# Side-chain swaps in a minibinder against a hemerythrin-like protein

The site on this hemerythrin-like domain-containing protein, from the Telluria group, posed a problem of mixed chemistry. Its helices presented aromatic and small nonpolar side chains among acids, bases and glutamines. Covering nonpolar surface releases water favorably, but covering a polar group costs energy unless it finds a new partner, and a binder here had to manage both.

Target sequence: MQPLPPTSQDQLDQLHEHLFGMIDALLAQPASSFGAAYHRLVAAIEQDFRHEEQWMDSCHCAGAHQHREQHARMQAGLHHAASALEQGNAAPARQAAAALREWLPFHIATQDQHLLLALRRAVAS

Starting binder, 69 residues: KKKKKKYKKALKKFKKLAKKFEKNKDPFDFEDLDELDRLIFFLAMYGPYFGDDFDFIILIRKFIKILAR

In silico complex, binder last:
Amino acid sequence: MQPLPPTSQDQLDQLHEHLFGMIDALLAQPASSFGAAYHRLVAAIEQDFRHEEQWMDSCHCAGAHQHREQHARMQAGLHHAASALEQGNAAPARQAAAALREWLPFHIATQDQHLLLALRRAVAS
Amino acid sequence: KKKKKKYKKALKKFKKLAKKFEKNKDPFDFEDLDELDRLIFFLAMYGPYFGDDFDFIILIRKFIKILAR
């Protein structure tokens, strides 16, 4: 008996679980290790967004324009805070990570849910 | 001061739009969902600078739990 291939939902769930773990760990980090952890989080978020945008392209998802703009807005916030972090000021990056922690569940429940529905329709047809 | 006034306006708009969305529960109202996303991003970024008087984190988390069901 062969295992069933993973669904796009399983792939997104695993990515999101990983991101939440990274955010929670980052917000608990002492100052000495925060910077490296923040940069790793930003890279992981950007990779997650790239995967979602590739999926949007494959299924011509409704609302893709708004979804991409939401990604770009969050990325801009994270990069702006990274500039302050590079100058030795971690406070904006801590705030950006905290904001990401509150925003990401909404993004998943709305835009990523729409993406999953569009992917299922493309497979079923 | 201009940011605080903008923050208070955003919080009022979030409460009104979240209540509208909870009542209608239309997952395909992309314009309302996009505005909610913009408001949540803004409120989460600036909320701590204005303290707990606005209680925005509790409101956002309650709203998100409703959406996840």

All structures and outcomes described here were computed predictions, and none was measured in an experiment.

In the starting model, the binder's second helix lay across target R73, M74, A99, W103 and F106, while its third helix met target E102, P105 and F106. Each variant was made from the best design so far, called the baseline, and compared with it.

## F28R

The swap F28R was expected to leave affinity about the same. Binder F28 sat in a loop and rested against target H114, whereas the arginine found no lasting partner. The ring's contact therefore seemed to contribute little, and the starting design remained the baseline.

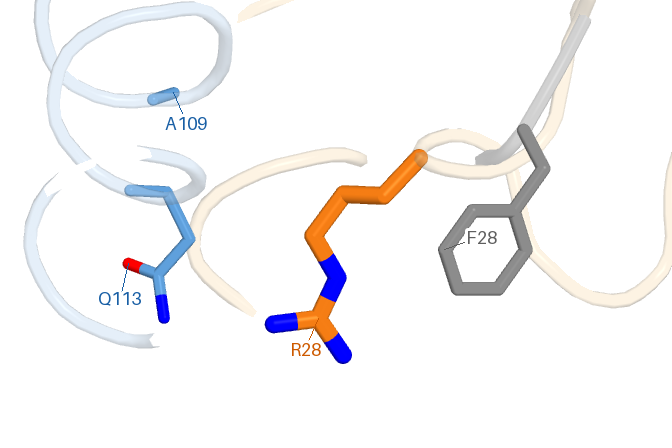
F28R near target A109 and Q113, with the old binder laid onto the new pose, the old side chain in gray, the new one in orange and target residues in blue. Dashes in these pictures mark polar contacts in a single prediction; a bond that most other predictions lack is treated as absent in the text.

## A68R

A68R was expected to enhance affinity. The alanine, near the end of the binder's third helix, had made no consistent contact, but the arginine formed a salt bridge with target D13. Its length and positive charge probably let it reach an acid that a methyl group could not use. A68R was carried into the baseline.

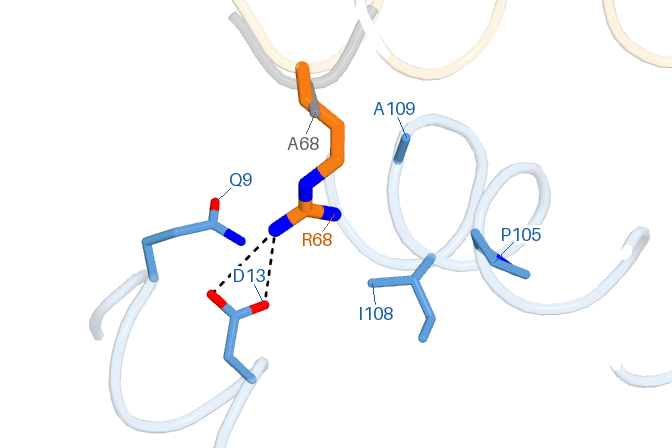
A68R with target Q9, D13, P105, I108 and A109.

## R61F

A large reduction in affinity was expected from R61F. Binder R61, in the third helix, had formed a salt bridge with target E102, and with phenylalanine there the binder could not be placed reliably. A plausible reading was that a rigid, nonpolar ring both removed the charge pairing and made a poor neighbor for the carboxylate. The baseline kept R61.

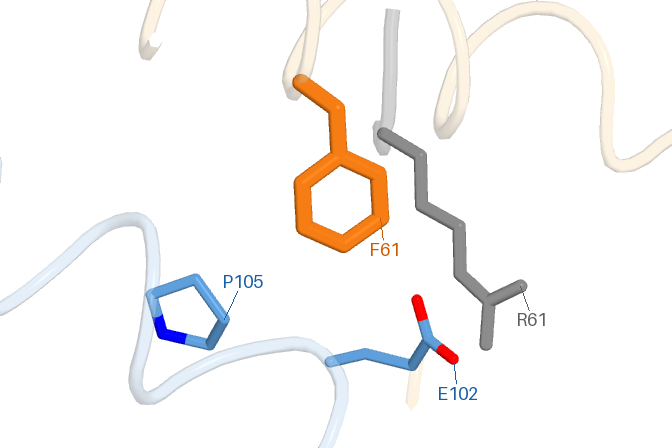
R61F beside target E102 and P105.

## R38I

The R38I variant was expected to reduce affinity sharply. In the second helix, binder R38 had lain against target R73, bringing like charges close together. Isoleucine removed that apparent repulsion, yet the variant had no dependable bound arrangement, so the contacts did not explain the result. A shorter side chain that branches near the backbone may have suited the helix or the local packing less well. The swap was dropped.

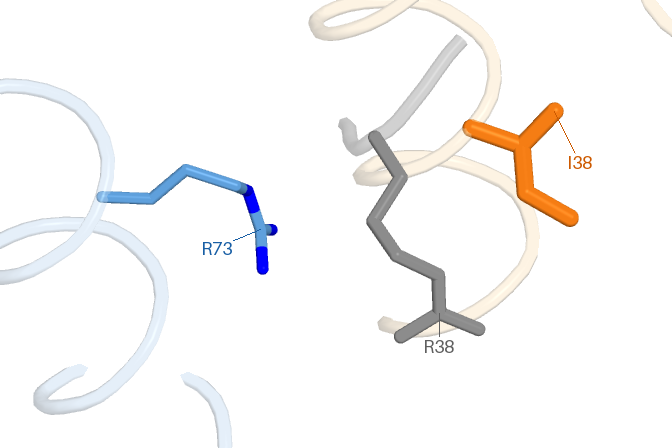
R38I near target R73, with the variant laid onto the earlier design's pose.

## D37T/A44E/R68A

Together, D37T/A44E/R68A were expected to reduce affinity greatly. Binder D37, in the second helix, had nestled against target Q70, W103 and F106, with a salt bridge to R73 and a hydrogen bond to W103. Farther along that helix, binder A44 had touched target A99, while binder R68 had paired with target D13.

The variant's position on the target was uncertain. Reversing A68R presumably gave up its earlier benefit, but losing the acid at 37 or placing a charge beside target A99 could also have mattered. Their shares could not be separated, and the baseline stood.

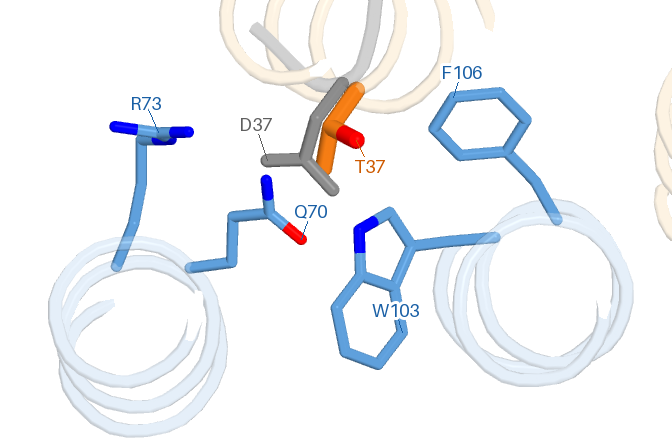
D37T among target Q70, R73, W103 and F106, with the variant laid onto the earlier design's pose.

## M45Q

M45Q was expected to reduce affinity. Binder M45, late in the second helix, had covered target A96 and A99. Glutamine preserved the backbone hydrogen bond to target Q95 but no longer covered the alanines, suggesting that their methyl groups preferred a nonpolar partner to an amide of similar length.

Elsewhere, binder A44 and L67 gained contact with target E102 and A109, respectively. Binder D34 lost its hydrogen bond to target Q70, and binder P48 its packing against target Q95. Methionine stayed in the baseline.

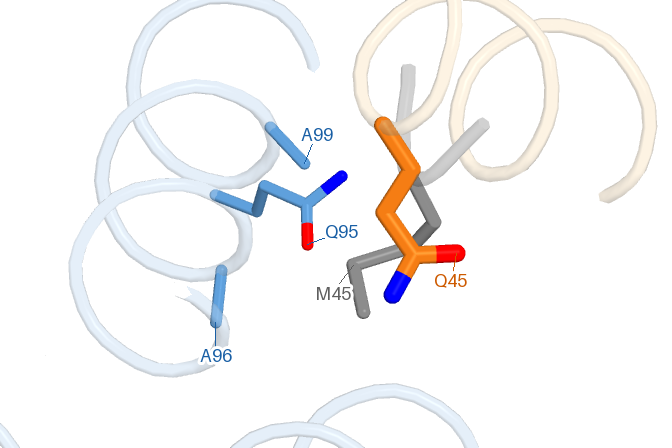
M45Q with target Q95, A96 and A99.

## F30S/L33F/I57V

Reduced affinity was the expectation for F30S/L33F/I57V. Early in the second helix, binder F30 had spread over target A62, G63, Q66 and H114, whereas serine only grazed Q66. Binder position 33 still met target T110, and position 57, in the third helix, still met target E102. Binder L67 also picked up target A109.

The shrunken footprint at position 30 was the most visible loss, although the combined swaps left the cause open. None was carried forward.

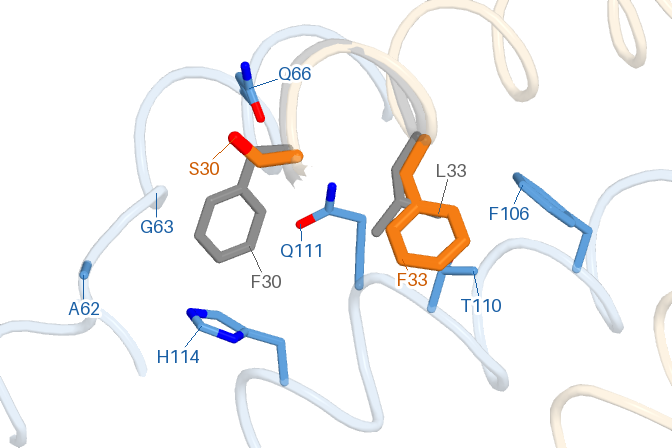
L33F and F30S with target A62, G63, Q66, F106, T110, Q111 and H114.

## E35D

With E35D, expected affinity was essentially unchanged. Although position 35 lay in the binder's second helix, neither acid engaged the target persistently. Shortening such a side chain while preserving its charge probably altered little at the interface. The baseline retained E35.

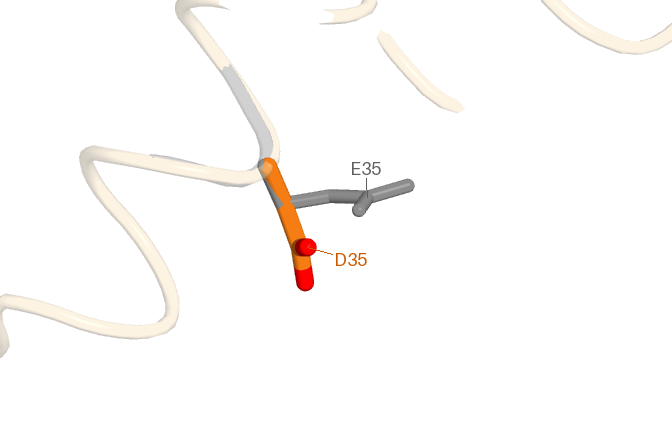
E35D, with no target residue close enough to be drawn.

## R68W

R68W was expected to reduce affinity by a wide margin. The salt bridge from binder R68 to target D13 disappeared. Tryptophan instead leaned on target A109 and Q113 and formed a hydrogen bond to the backbone of A109. These new contacts apparently could not replace the charge pair, which agreed with the earlier advantage of arginine over alanine. R68 remained.

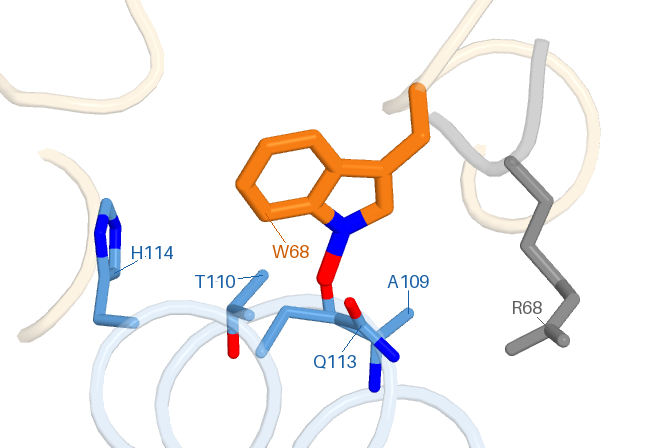
R68W near target A109, T110, Q113 and H114, with the old binder laid onto the new pose.

## F41E

For F41E, a steep reduction in affinity was expected. Binder F41 had projected from the second helix onto target R73 and M74, and the glutamate variant yielded no trustworthy complex. An acid might seem a natural partner for arginine, but an aromatic ring can lie against both an arginine side chain and a methionine. Losing that broad surface, and perhaps partly burying a charge, probably outweighed any attraction. The baseline kept F41.

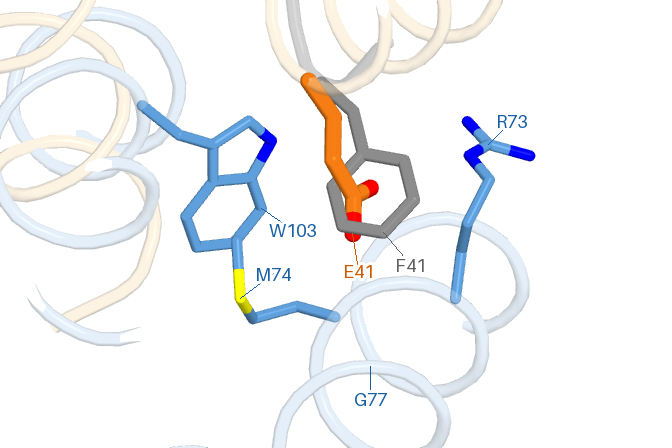
F41E with target R73, M74, G77 and W103, with the variant laid onto the earlier design's pose.

## P48S

P48S was expected to make no appreciable difference to affinity. Binder P48, in the loop between the second and third helices, had rested against target Q95, which serine only brushed. Neither that packing nor the proline ring seemed essential when the replacement was small and polar. The baseline did not change.

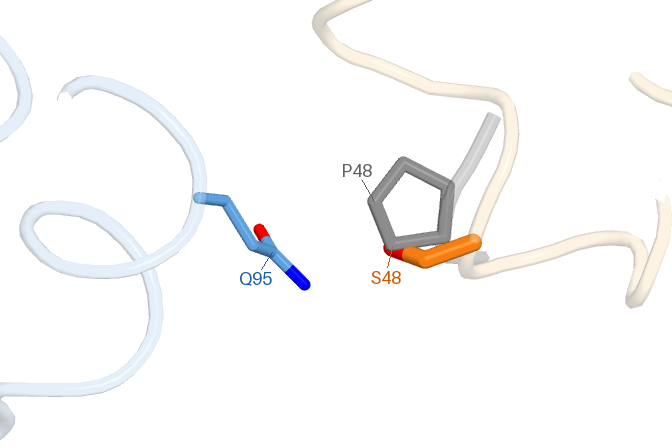
P48S beside target Q95.

## P48V

At the same position, P48V was expected to reduce affinity. Valine lay against target Q95 as proline had, so the contacts offered no explanation. Its branched side chain may have disfavored a loop shape that both proline and serine could adopt. Proline was retained.

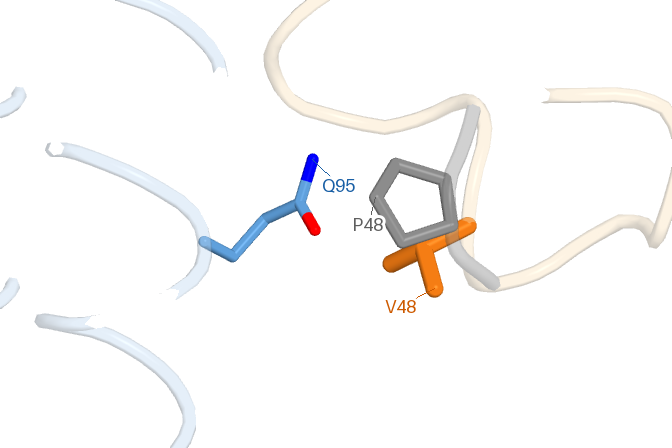
P48V beside target Q95.

## F41V/Y46E/R61Y

The combination F41V/Y46E/R61Y was expected to reduce affinity severely. In the baseline, binder F41 had covered target R73 and M74, binder Y46 had skimmed target Q95 from the end of the second helix, and binder R61 had paired with target E102.

No reliable placement emerged for the variant. The outcome was consistent with the single swaps at 41 and 61, but the replacements differed and no one swap could be blamed. All were discarded.

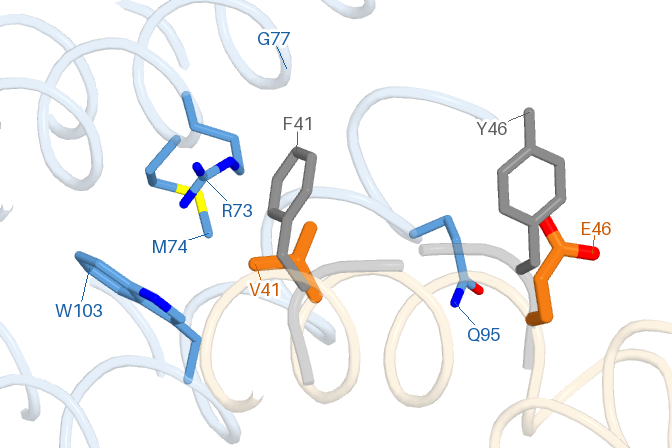
F41V and Y46E with target R73, M74, G77, Q95 and W103.

## R38Y/A44L/R61M

R38Y/A44L/R61M was expected to reduce affinity. Binder Y38 stayed against target R73 without the like charge, and binder L44 reached beyond target A99 to E102 and W103. Binder M61, however, lost the salt bridge to target E102 and found no regular partner. Binder I40 also lost contact with target W103, while binder L67 gained target A109.

The predicted penalty was milder than for R38I or R61F alone, so neither arginine appeared indispensable for docking. These replacements may have been better tolerated, or the leucine may have compensated. The baseline was kept.

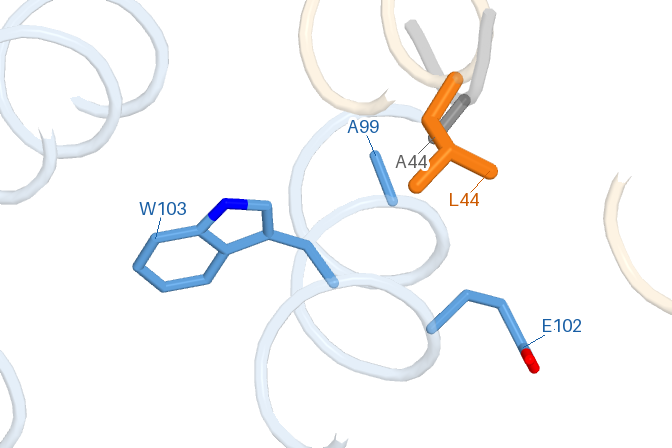
A44L with target A99, E102 and W103.

## I64V

Enhanced affinity was expected from I64V. At this position in the binder's third helix, valine sat against target P105 and F106 just as isoleucine had. Elsewhere, binder M45 lost its backbone hydrogen bond to target Q95. The contacts did not account for the gain, though a smaller nonpolar side chain may have fitted more comfortably against the target's rings. I64V joined A68R in the baseline.

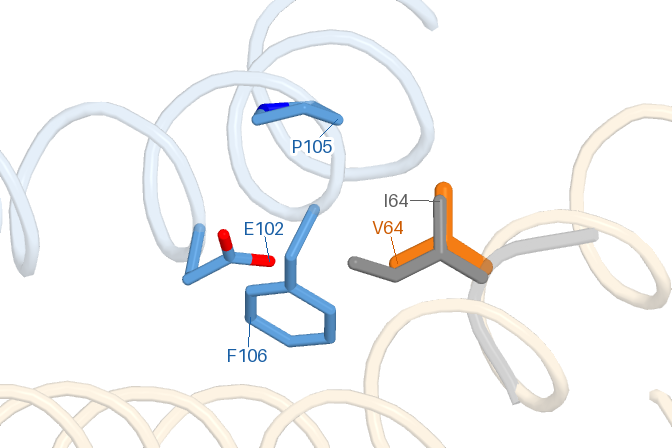
I64V with target E102, P105 and F106.

## F30R/D37E/Y49N

The F30R/D37E/Y49N variant was expected to enhance affinity. Binder F30 had touched target A62, G63 and H114. Arginine stayed against H114 and formed hydrogen bonds to it and to the backbone of A62. Binder E37 preserved the packing against target Q70, W103 and F106 and extended it to H107. It exchanged aspartate's salt bridge to target R73 and hydrogen bond to W103 for hydrogen bonds to target H107 and Q111. In the loop, binder Y49 had only grazed target P92, and asparagine made no sustained contact.

Binder D34 gained a backbone hydrogen bond to target Q70 and a hydrogen bond to target Q111, and binder M45 recovered its backbone bond to target Q95. The charges of binder R38 and target R73 were no longer close. Binder P27 lost a backbone hydrogen bond to target H114, and binder P48 lost its packing against target Q95.

Long polar side chains at 30 and 37 plausibly matched this histidine- and glutamine-rich region better, but no swap was tested alone. All were carried forward.

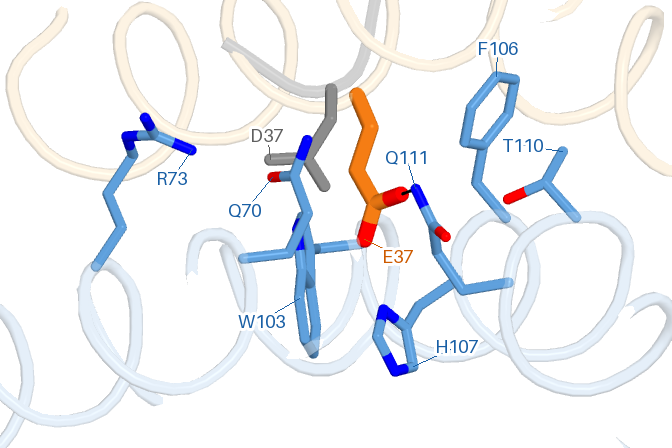
D37E among target Q70, R73, W103, F106, H107, T110 and Q111.

## F30R/D37E/Y49N/I64V/A68R

The best design overall combined these five swaps. It was expected to have much higher affinity than the starting binder, and its interface was predicted with confidence.

Final sequence: KKKKKKYKKALKKFKKLAKKFEKNKDPFDREDLDELERLIFFLAMYGPNFGDDFDFIILIRKFVKILRR

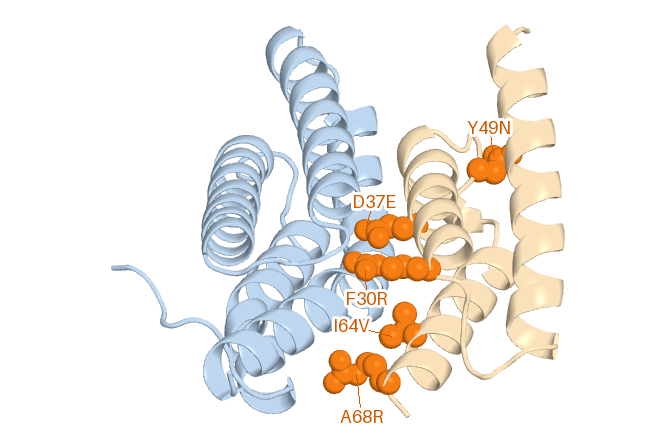
The whole final complex, with the target in pale blue, the binder in pale orange and the side chains that differ from the start as orange spheres.

## What this target wanted from a binder

The predictions favored a nonpolar face built from the binder's second and third helices. Binder L36, I40, V64 and L67 gathered around target F106, with valine preferred to isoleucine at 64. An aromatic ring at binder 41 covered target R73 and M74, and methionine at 45 covered target A96 and A99.

Around that face, they favored long polar side chains with specific partners. Binder R61 paired with target E102, and binder R68 with target D13. Binder R30 and E37 supplied hydrogen bonds around target H107, Q111 and H114, although their support came only from a combined variant.

The models argued against an acid at binder 41, glutamine at 45, aromatic replacements for the arginines at 61 and 68, isoleucine at 38 and valine at 48. F28R, E35D and P48S were tolerated. Neither adding contacts nor removing an apparent charge repulsion was enough to guarantee higher predicted affinity.